# Tuning a minibinder against a Flavobacterium LprI domain protein

The target is a lysozyme inhibitor LprI N-terminal domain-containing protein from Flavobacterium, and the sequence used here may be just one domain of it. The site in question is mostly helical, with a short stretch of loop alongside.

Target sequence: MNLKMMLLLIFPLASCLAQEINVRYQDSLVLLEKDLVKCIKEHSDNELDCRMEYYHALQYYEKEVYYAVSKIRDKTNTKAQTDEFIKAEVKWKDSSYWYLAKIMKEFQKTHPGKFVWTKGPGIKADARMFYQKNAQYFKDRINYLLSLVKS

Starting minibinder, 68 residues: MNFELYRTLTRMQQYAVPGYEEEIRKIAEKLVKENRELLEKVYEAADLLAEKPKEIIKKIIEEVLEES

A model of the two together, with the target as the first chain:
Amino acid sequence: MNLKMMLLLIFPLASCLAQEINVRYQDSLVLLEKDLVKCIKEHSDNELDCRMEYYHALQYYEKEVYYAVSKIRDKTNTKAQTDEFIKAEVKWKDSSYWYLAKIMKEFQKTHPGKFVWTKGPGIKADARMFYQKNAQYFKDRINYLLSLVKS
Amino acid sequence: MNFELYRTLTRMQQYAVPGYEEEIRKIAEKLVKENRELLEKVYEAADLLAEKPKEIIKKIIEEVLEES
Repeated sequence: MNLKMMLLLIFPLASCLAQEINVRYQDSLVLLEKDLVKCIKEHSDNELDCRMEYYHALQYYEKEVYYAVSKIRDKTNTKAQTDEFIKAEVKWKDSSYWYLAKIMKEFQKTHPGKFVWTKGPGIKADARMFYQKNAQYFKDRINYLLSLVKS
Repeated sequence: MNFELYRTLTRMQQYAVPGYEEEIRKIAEKLVKENRELLEKVYEAADLLAEKPKEIIKKIIEEVLEES
């Protein structure tokens, strides 16, 4: 399923909107995991490409979840509370960049001067771990954001 | 599947750290000659990134596109 097609759907502002958003995005995360497994099975020579696509899909999902959650919270938040939520998202996104830099440095301790797309012995396993860590960082944020609108 | 787009964006994002920013320019310079459409798609997709890597990547792509 193409994630861009899901963006064209505008969910109604119903009294159970928070529940719908939680169910939708929890189900979407499950489907992303299934898509990753399928991609790796179908493109076994390109496992890292599959993990790159999965990571970027999670980046996209974090943005969509943030907007959906902020829309619900704006119904009851003051302007100051809305501004603080925006600042927190900007700060978290900056932290995700520094986390990426941190785990790249960890990779380069073992593989000096190399990157996760470099071919060579032992690089594939360490590159896999790099992408798994980045993916988990975004998954943790998505789940945190969704927890803010659960009852 | 947009493997080429995401592969390029991922590499540029990972180069958006101290010491490797010139590698972004090398990638963009190659793409403007070989696949300008892909470079323009990467420019748009950079909006997915955090502010700092987004600013670095988009500025470099803009410079390369203007020079070509």

All structures and binding effects here are computed, not measured, so they may be mistaken. Each candidate makes one change to the best design so far. At first that is the starting design, which the modeling cannot place reliably on the target.

## Candidate 1: Ala50→Arg

Modeling suggests that with Ala50→Arg the binder loses affinity for the target. A small loop residue becomes long and positively charged, but neither version docks convincingly, so contacts cannot explain the loss. Ala50 stays.

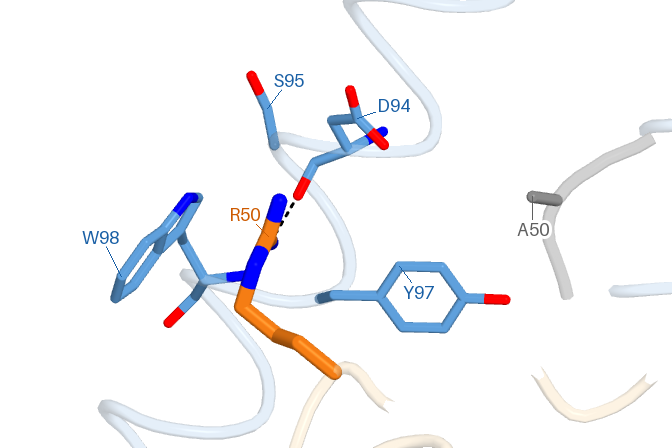
Ala50→Arg with the old binder laid onto the new pose, showing the old side chain in gray, the new one in orange, and target Asp94, Ser95, Tyr97 and Trp98 in blue. Each close-up shows one of several predicted models, with close polar atoms joined by dashes; the discussion ignores those that don't recur across predictions.

## Candidate 2: Leu49→Lys

Leu49→Lys probably impairs binding, according to the prediction. It trades a hydrophobic side chain in the same loop for a charged one. The binder's placement remains uncertain, and the change is dropped.

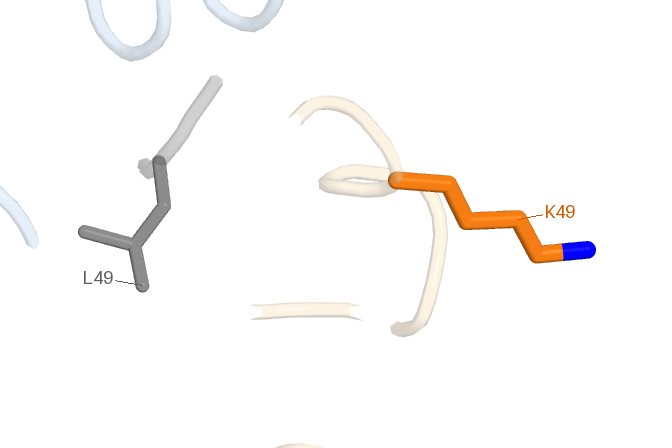
Leu49→Lys with the old binder laid onto the new pose and no target residue close enough to draw.

## Candidate 3: Glu51→Tyr

For this binder, Glu51→Tyr is predicted to be binding-neutral. The binder now takes a definite position, with the new ring in helix 4 resting against target Val90 and Lys93. A plausible contact need not bring a gain, and Glu51 is kept.

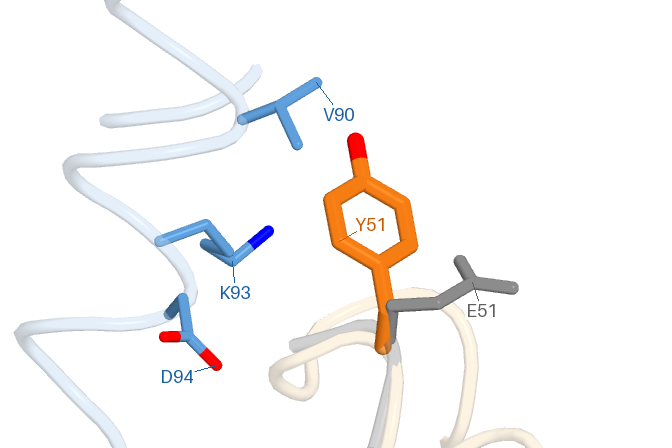
Glu51→Tyr with target Val90, Lys93 and Asp94.

## Candidate 4: Tyr15→Trp

The modeling indicates that Tyr15→Trp costs the binder affinity. The larger ring may be harder to accommodate on helix 1, though without a trustworthy pose for either version that is a guess. Tyr15 stays.

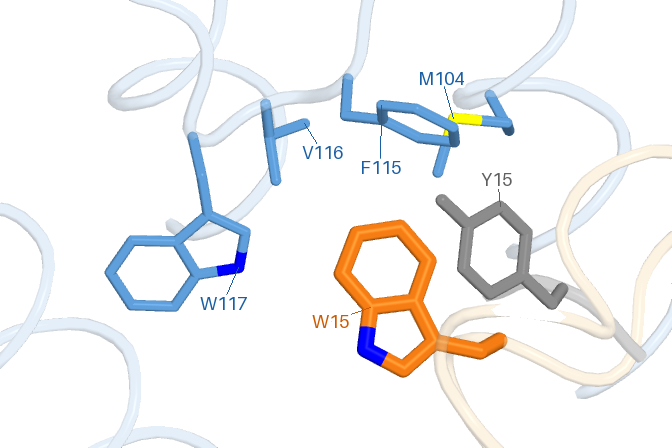
Tyr15→Trp with target Met104, Phe115, Val116 and Trp117.

## Candidate 5: Glu4→Lys

Glu4→Lys is expected to make no real difference to binding. This candidate can be placed on the target, but its new lysine in helix 1 finds no lasting partner there, which may be why reversing the charge matters so little. It is not carried forward.

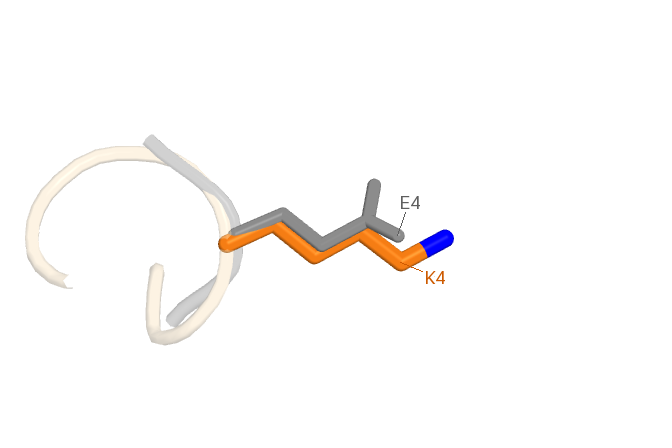
Glu4→Lys, with no target residue near enough to show.

## Candidate 6: Arg7→Gln

For this binder, Arg7→Gln hinders predicted binding. Helix 1 gives up a positive charge for a shorter, neutral amide. Glutamine cannot form a salt bridge, but neither pose is firm enough to show whether one is lost. Arg7 stays.

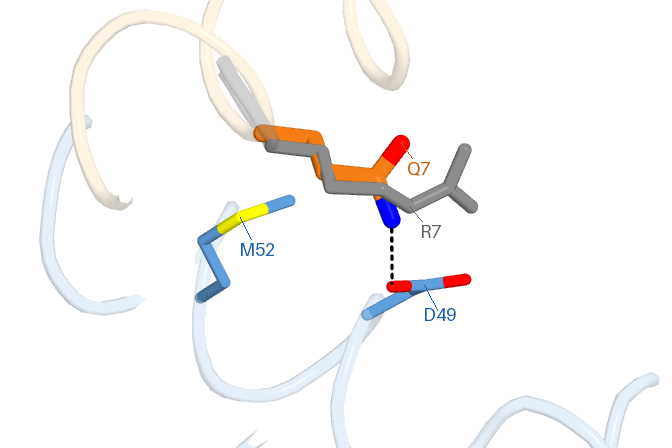
Arg7→Gln with target Asp49 and Met52.

## Candidate 7: Phe3→Asp

Modeling suggests that affinity falls with Phe3→Asp. Replacing an aromatic ring early in helix 1 with a small acid removes hydrophobic surface that could be buried. Both versions dock ambiguously, so that reason is tentative, and Phe3 is retained.

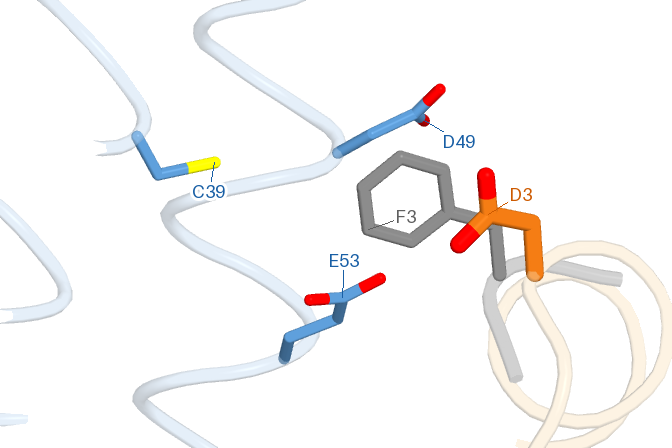
Phe3→Asp with target Cys39, Asp49 and Glu53.

## Candidate 8: Glu51→Gln

Glu51→Gln probably weakens binding, going by the model, and is discarded. There are no dependable contacts to compare. Loss of the charge on helix 4 is an incomplete explanation, since tyrosine also removes it and is tolerated.

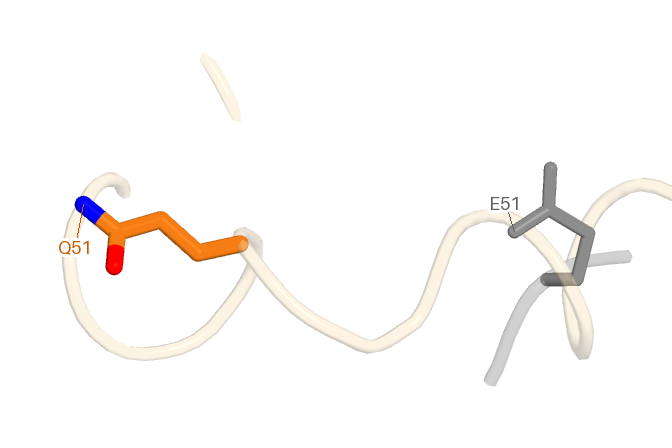
Glu51→Gln with the old binder overlaid on the new pose and no target residue within drawing range.

## Candidate 9: Leu49→Pro

In this binder, Leu49→Pro is predicted to hinder binding. Proline restricts the loop backbone, but lysine also does worse here, so losing leucine may be what matters. The pose is still unresolved, and Leu49 stays.

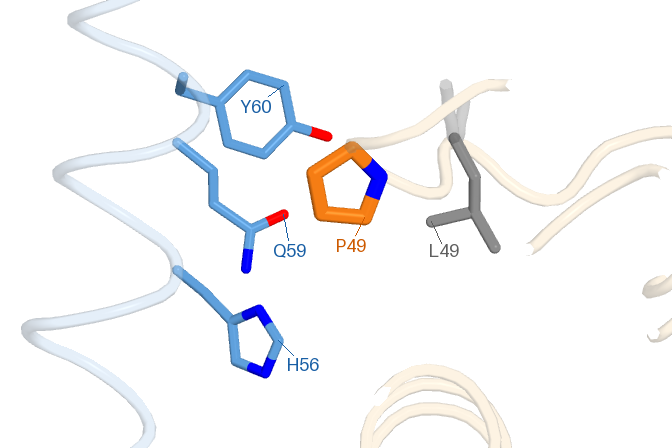
Leu49→Pro with target His56, Gln59 and Tyr60, the old binder laid onto the new pose.

## Candidate 10: Lys52→Val

With Lys52→Val, the binder loses modeled affinity. A long, flexible side chain in helix 4 becomes short and β-branched, a shape that helices tend to disfavor. No reliable interface is available to test that idea, and Lys52 is kept.

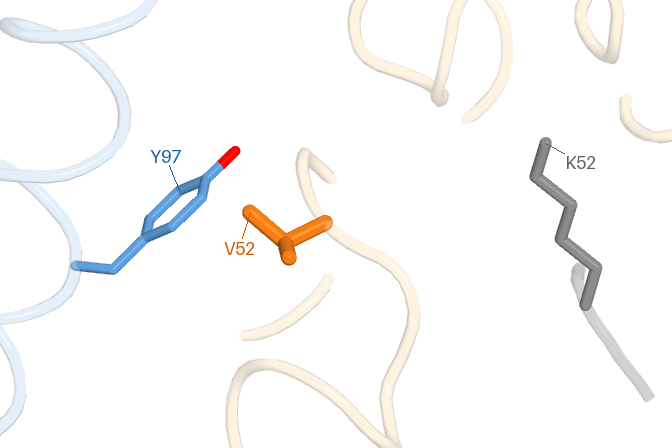
Lys52→Val with target Tyr97, the old binder laid onto the new pose.

## Candidate 11: Tyr20→Met

Tyr20→Met likely leaves binding as it is, by the prediction. This loop position exchanges an aromatic ring for a flexible hydrophobic chain, and the binder finds no settled position with either. The starting design remains the best design so far.

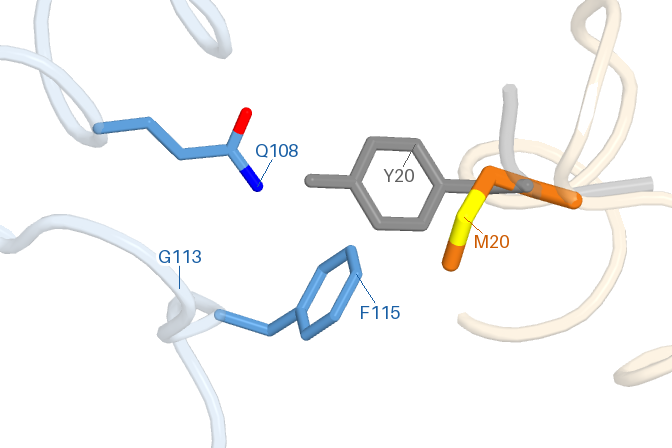
Tyr20→Met with target Gln108, Gly113 and Phe115.

## Candidate 12: Leu48→Tyr

For this binder, Leu48→Tyr is predicted to help binding. Where the leucine version has no clear placement, Tyr48 in helix 3 hydrogen-bonds to target His56 and lies against both His56 and Gln59. It also makes a backbone hydrogen bond with target Lys93.

Tyrosine offers a flat packing surface tipped with a hydroxyl, which plausibly suits this polar patch better than a purely hydrophobic leucine. This becomes the best design so far.

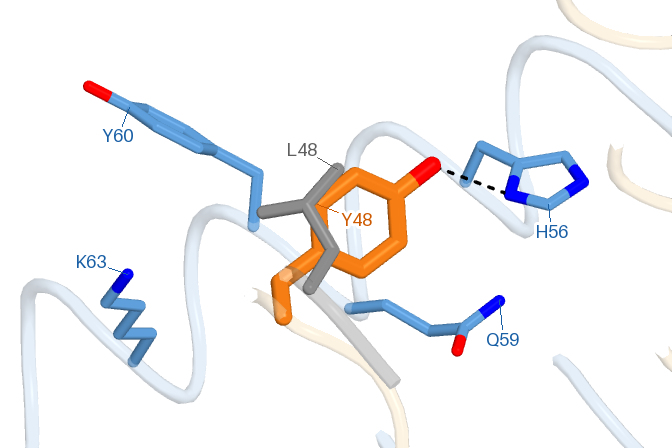
Leu48→Tyr with target His56, Gln59, Tyr60 and Lys63.

## Candidate 13: Leu49→Ile

Modeling suggests that Leu49→Ile lowers affinity. The loop leucine only grazes target Gln59 and Lys93, whereas isoleucine packs against Gln59, and binder Phe3 picks up a contact with target Asn46. These added contacts do not explain the loss. With lysine, proline and isoleucine all worse, leucine may be supporting the binder's own local shape, and it stays.

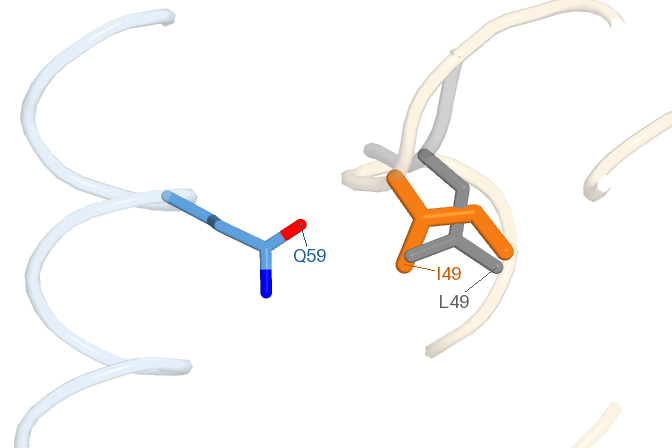
Leu49→Ile with target Gln59.

## Candidate 14: Thr10→Asp

Thr10→Asp is predicted to improve binding by a large margin. Threonine in helix 1 already touches target Met52 and hydrogen-bonds to His56. Aspartate keeps both interactions, adds a hydrogen bond to target Tyr131, and packs against His56 and Tyr131 as well.

The likely reason is that a carboxylate can accept hydrogen bonds through both oxygens, letting one side chain link the histidine and the tyrosine. Asp10 joins Tyr48 in the best design so far.

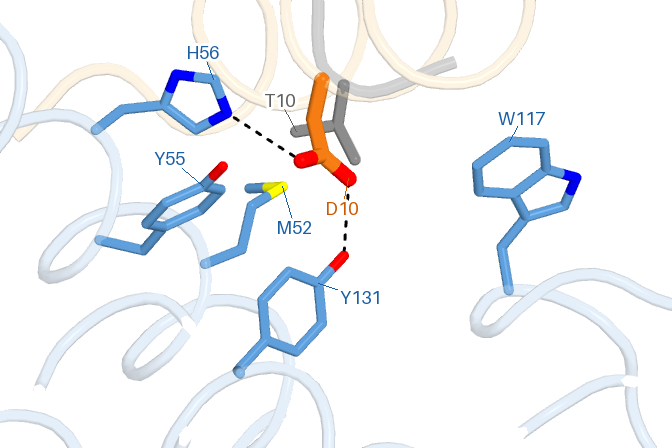
Thr10→Asp with target Met52, Tyr55, His56, Trp117 and Tyr131.

## Candidate 15: Asn2→Lys

For this binder, Asn2→Lys is binding-neutral in the model. Both residues, in the N-terminal loop, merely brush target Glu53. An opposite charge nearby looks attractive, but no salt bridge appears, and Asn2 is kept.

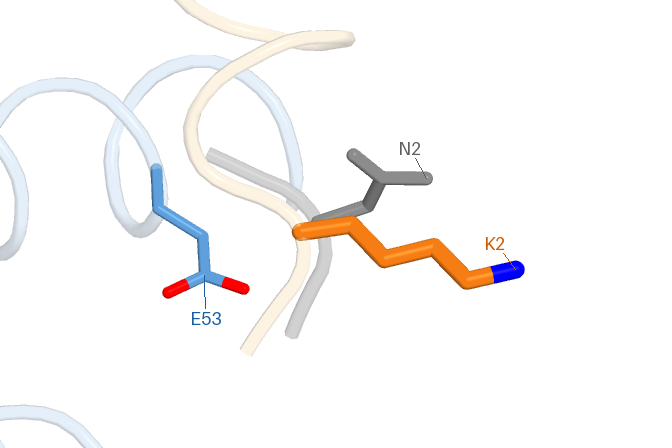
Asn2→Lys with target Glu53.

## Candidate 16: Pro18→Ala

Modeling suggests that the binder gains affinity with Pro18→Ala. Proline, at the end of helix 1, has no consistent target contact, and alanine only skims target Met104 and Phe115. More happens next door: binder Val17 now packs against target Tyr97, Leu100 and Ala101, while binder Ala16 loses a backbone hydrogen bond to Tyr97.

Removing the rigid proline may let the helix end settle so that Val17 reaches this hydrophobic patch, outweighing the lost bond. Ala18 is carried forward with Asp10 and Tyr48.

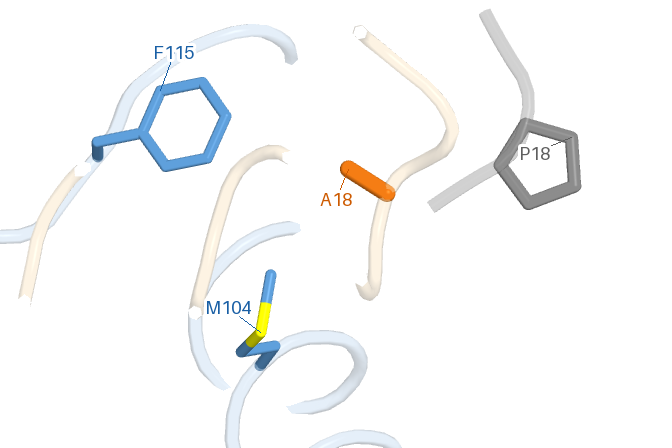
Pro18→Ala with target Met104 and Phe115, the old binder laid onto the new pose.

## Candidate 17: Lys52→Arg

Lys52→Arg probably makes no difference to binding, as modeled. Either side chain extends from helix 4 to lie against target Tyr97. Together with the earlier loss on valine, this suggests that length or positive charge is useful here. Lys52 stays.

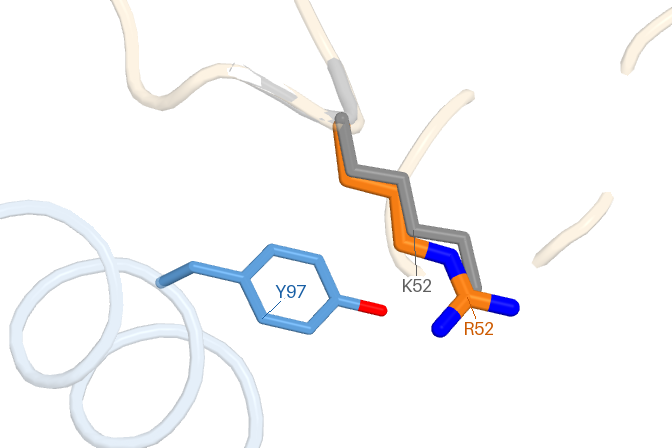
Lys52→Arg with target Tyr97.

## Candidate 18: Tyr15→Leu

For this binder, Tyr15→Leu is computed to be binding-neutral. Leucine on helix 1 meets target Phe115 and Trp117 just as tyrosine does, so an aromatic ring seems optional. Tryptophan's poorer result, although on the starting design, hints at a size limit. Tyr15 is retained.

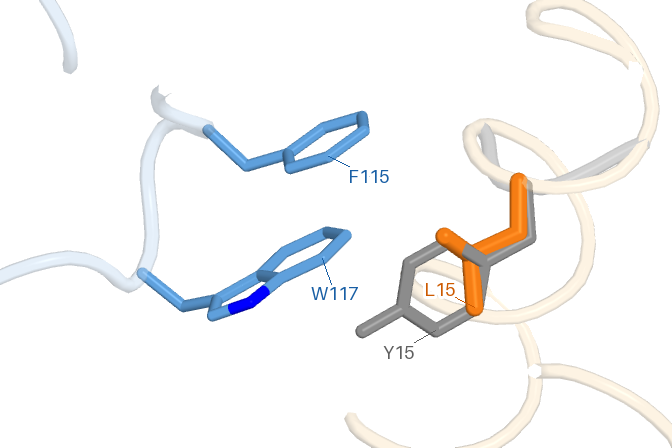
Tyr15→Leu with target Phe115 and Trp117.

## Candidate 19: Glu51→Leu

Modeling suggests that the binder retains its affinity with Glu51→Leu. Neither residue engages the target steadily from this helix 4 position. Binder Met1 loses its packing against target Glu53 at no evident net cost, and the change is not adopted.

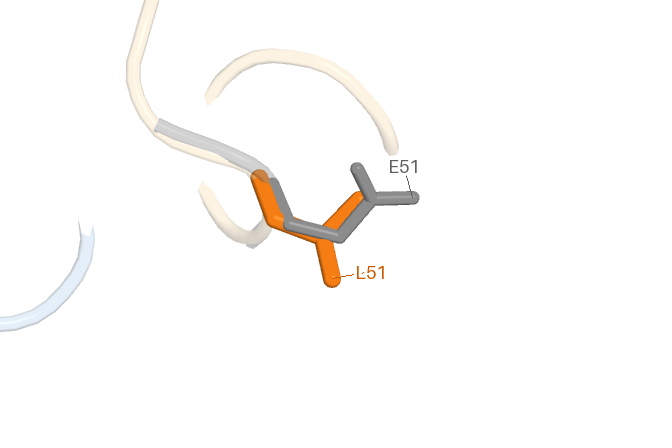
Glu51→Leu, with no target residue close enough to draw.

## The final design and what the target wants

The best design overall is candidate 16, which carries Thr10→Asp + Pro18→Ala + Leu48→Tyr. It is predicted to bind far better than the start, and its interface is modeled with confidence.

Final sequence: MNFELYRTLDRMQQYAVAGYEEEIRKIAEKLVKENRELLEKVYEAADYLAEKPKEIIKKIIEEVLEES

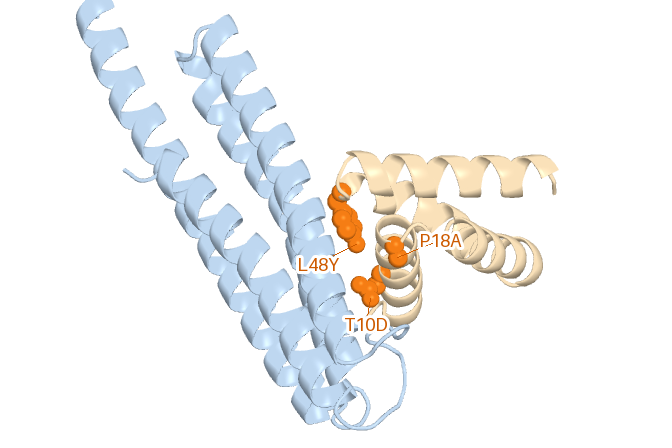
The whole final complex, with the target in pale blue, the binder in pale orange, and the side chains that differ from the start as orange spheres.

The predictions favor well-matched hydrogen bonding around target His56. Binder position 10 does best with aspartate, which links target His56 and Tyr131. Position 48 benefits from tyrosine, which also bonds to His56 and packs against target Gln59 and Tyr60. Binder Gln13 adds a hydrogen bond to Gln59, though no candidate tests it.

Helix 1 supplies much of the remaining modeled interface. Binder Phe3 lies against target Cys39, Asp49, Cys50 and Glu53, and binder Arg7 forms a salt bridge with Asp49. In hindsight, that acidic neighborhood may explain why an acid at position 3 and a neutral amide at position 7 are disfavored.

Farther along, the predictions favor hydrophobic packing: tyrosine or leucine at binder position 15 against target Phe115 and Trp117, and alanine over proline at 18, which appears to bring binder Val17 onto target Tyr97, Leu100 and Ala101. From helix 4, lysine or arginine at position 52 also suits Tyr97.

The predictions argue against tryptophan at binder position 15, arginine at 50, valine at 52, glutamine at 51 and every tested replacement of Leu49, even the conservative isoleucine. They show no benefit from lysine at positions 2 or 4, where it finds no firm partner on the target.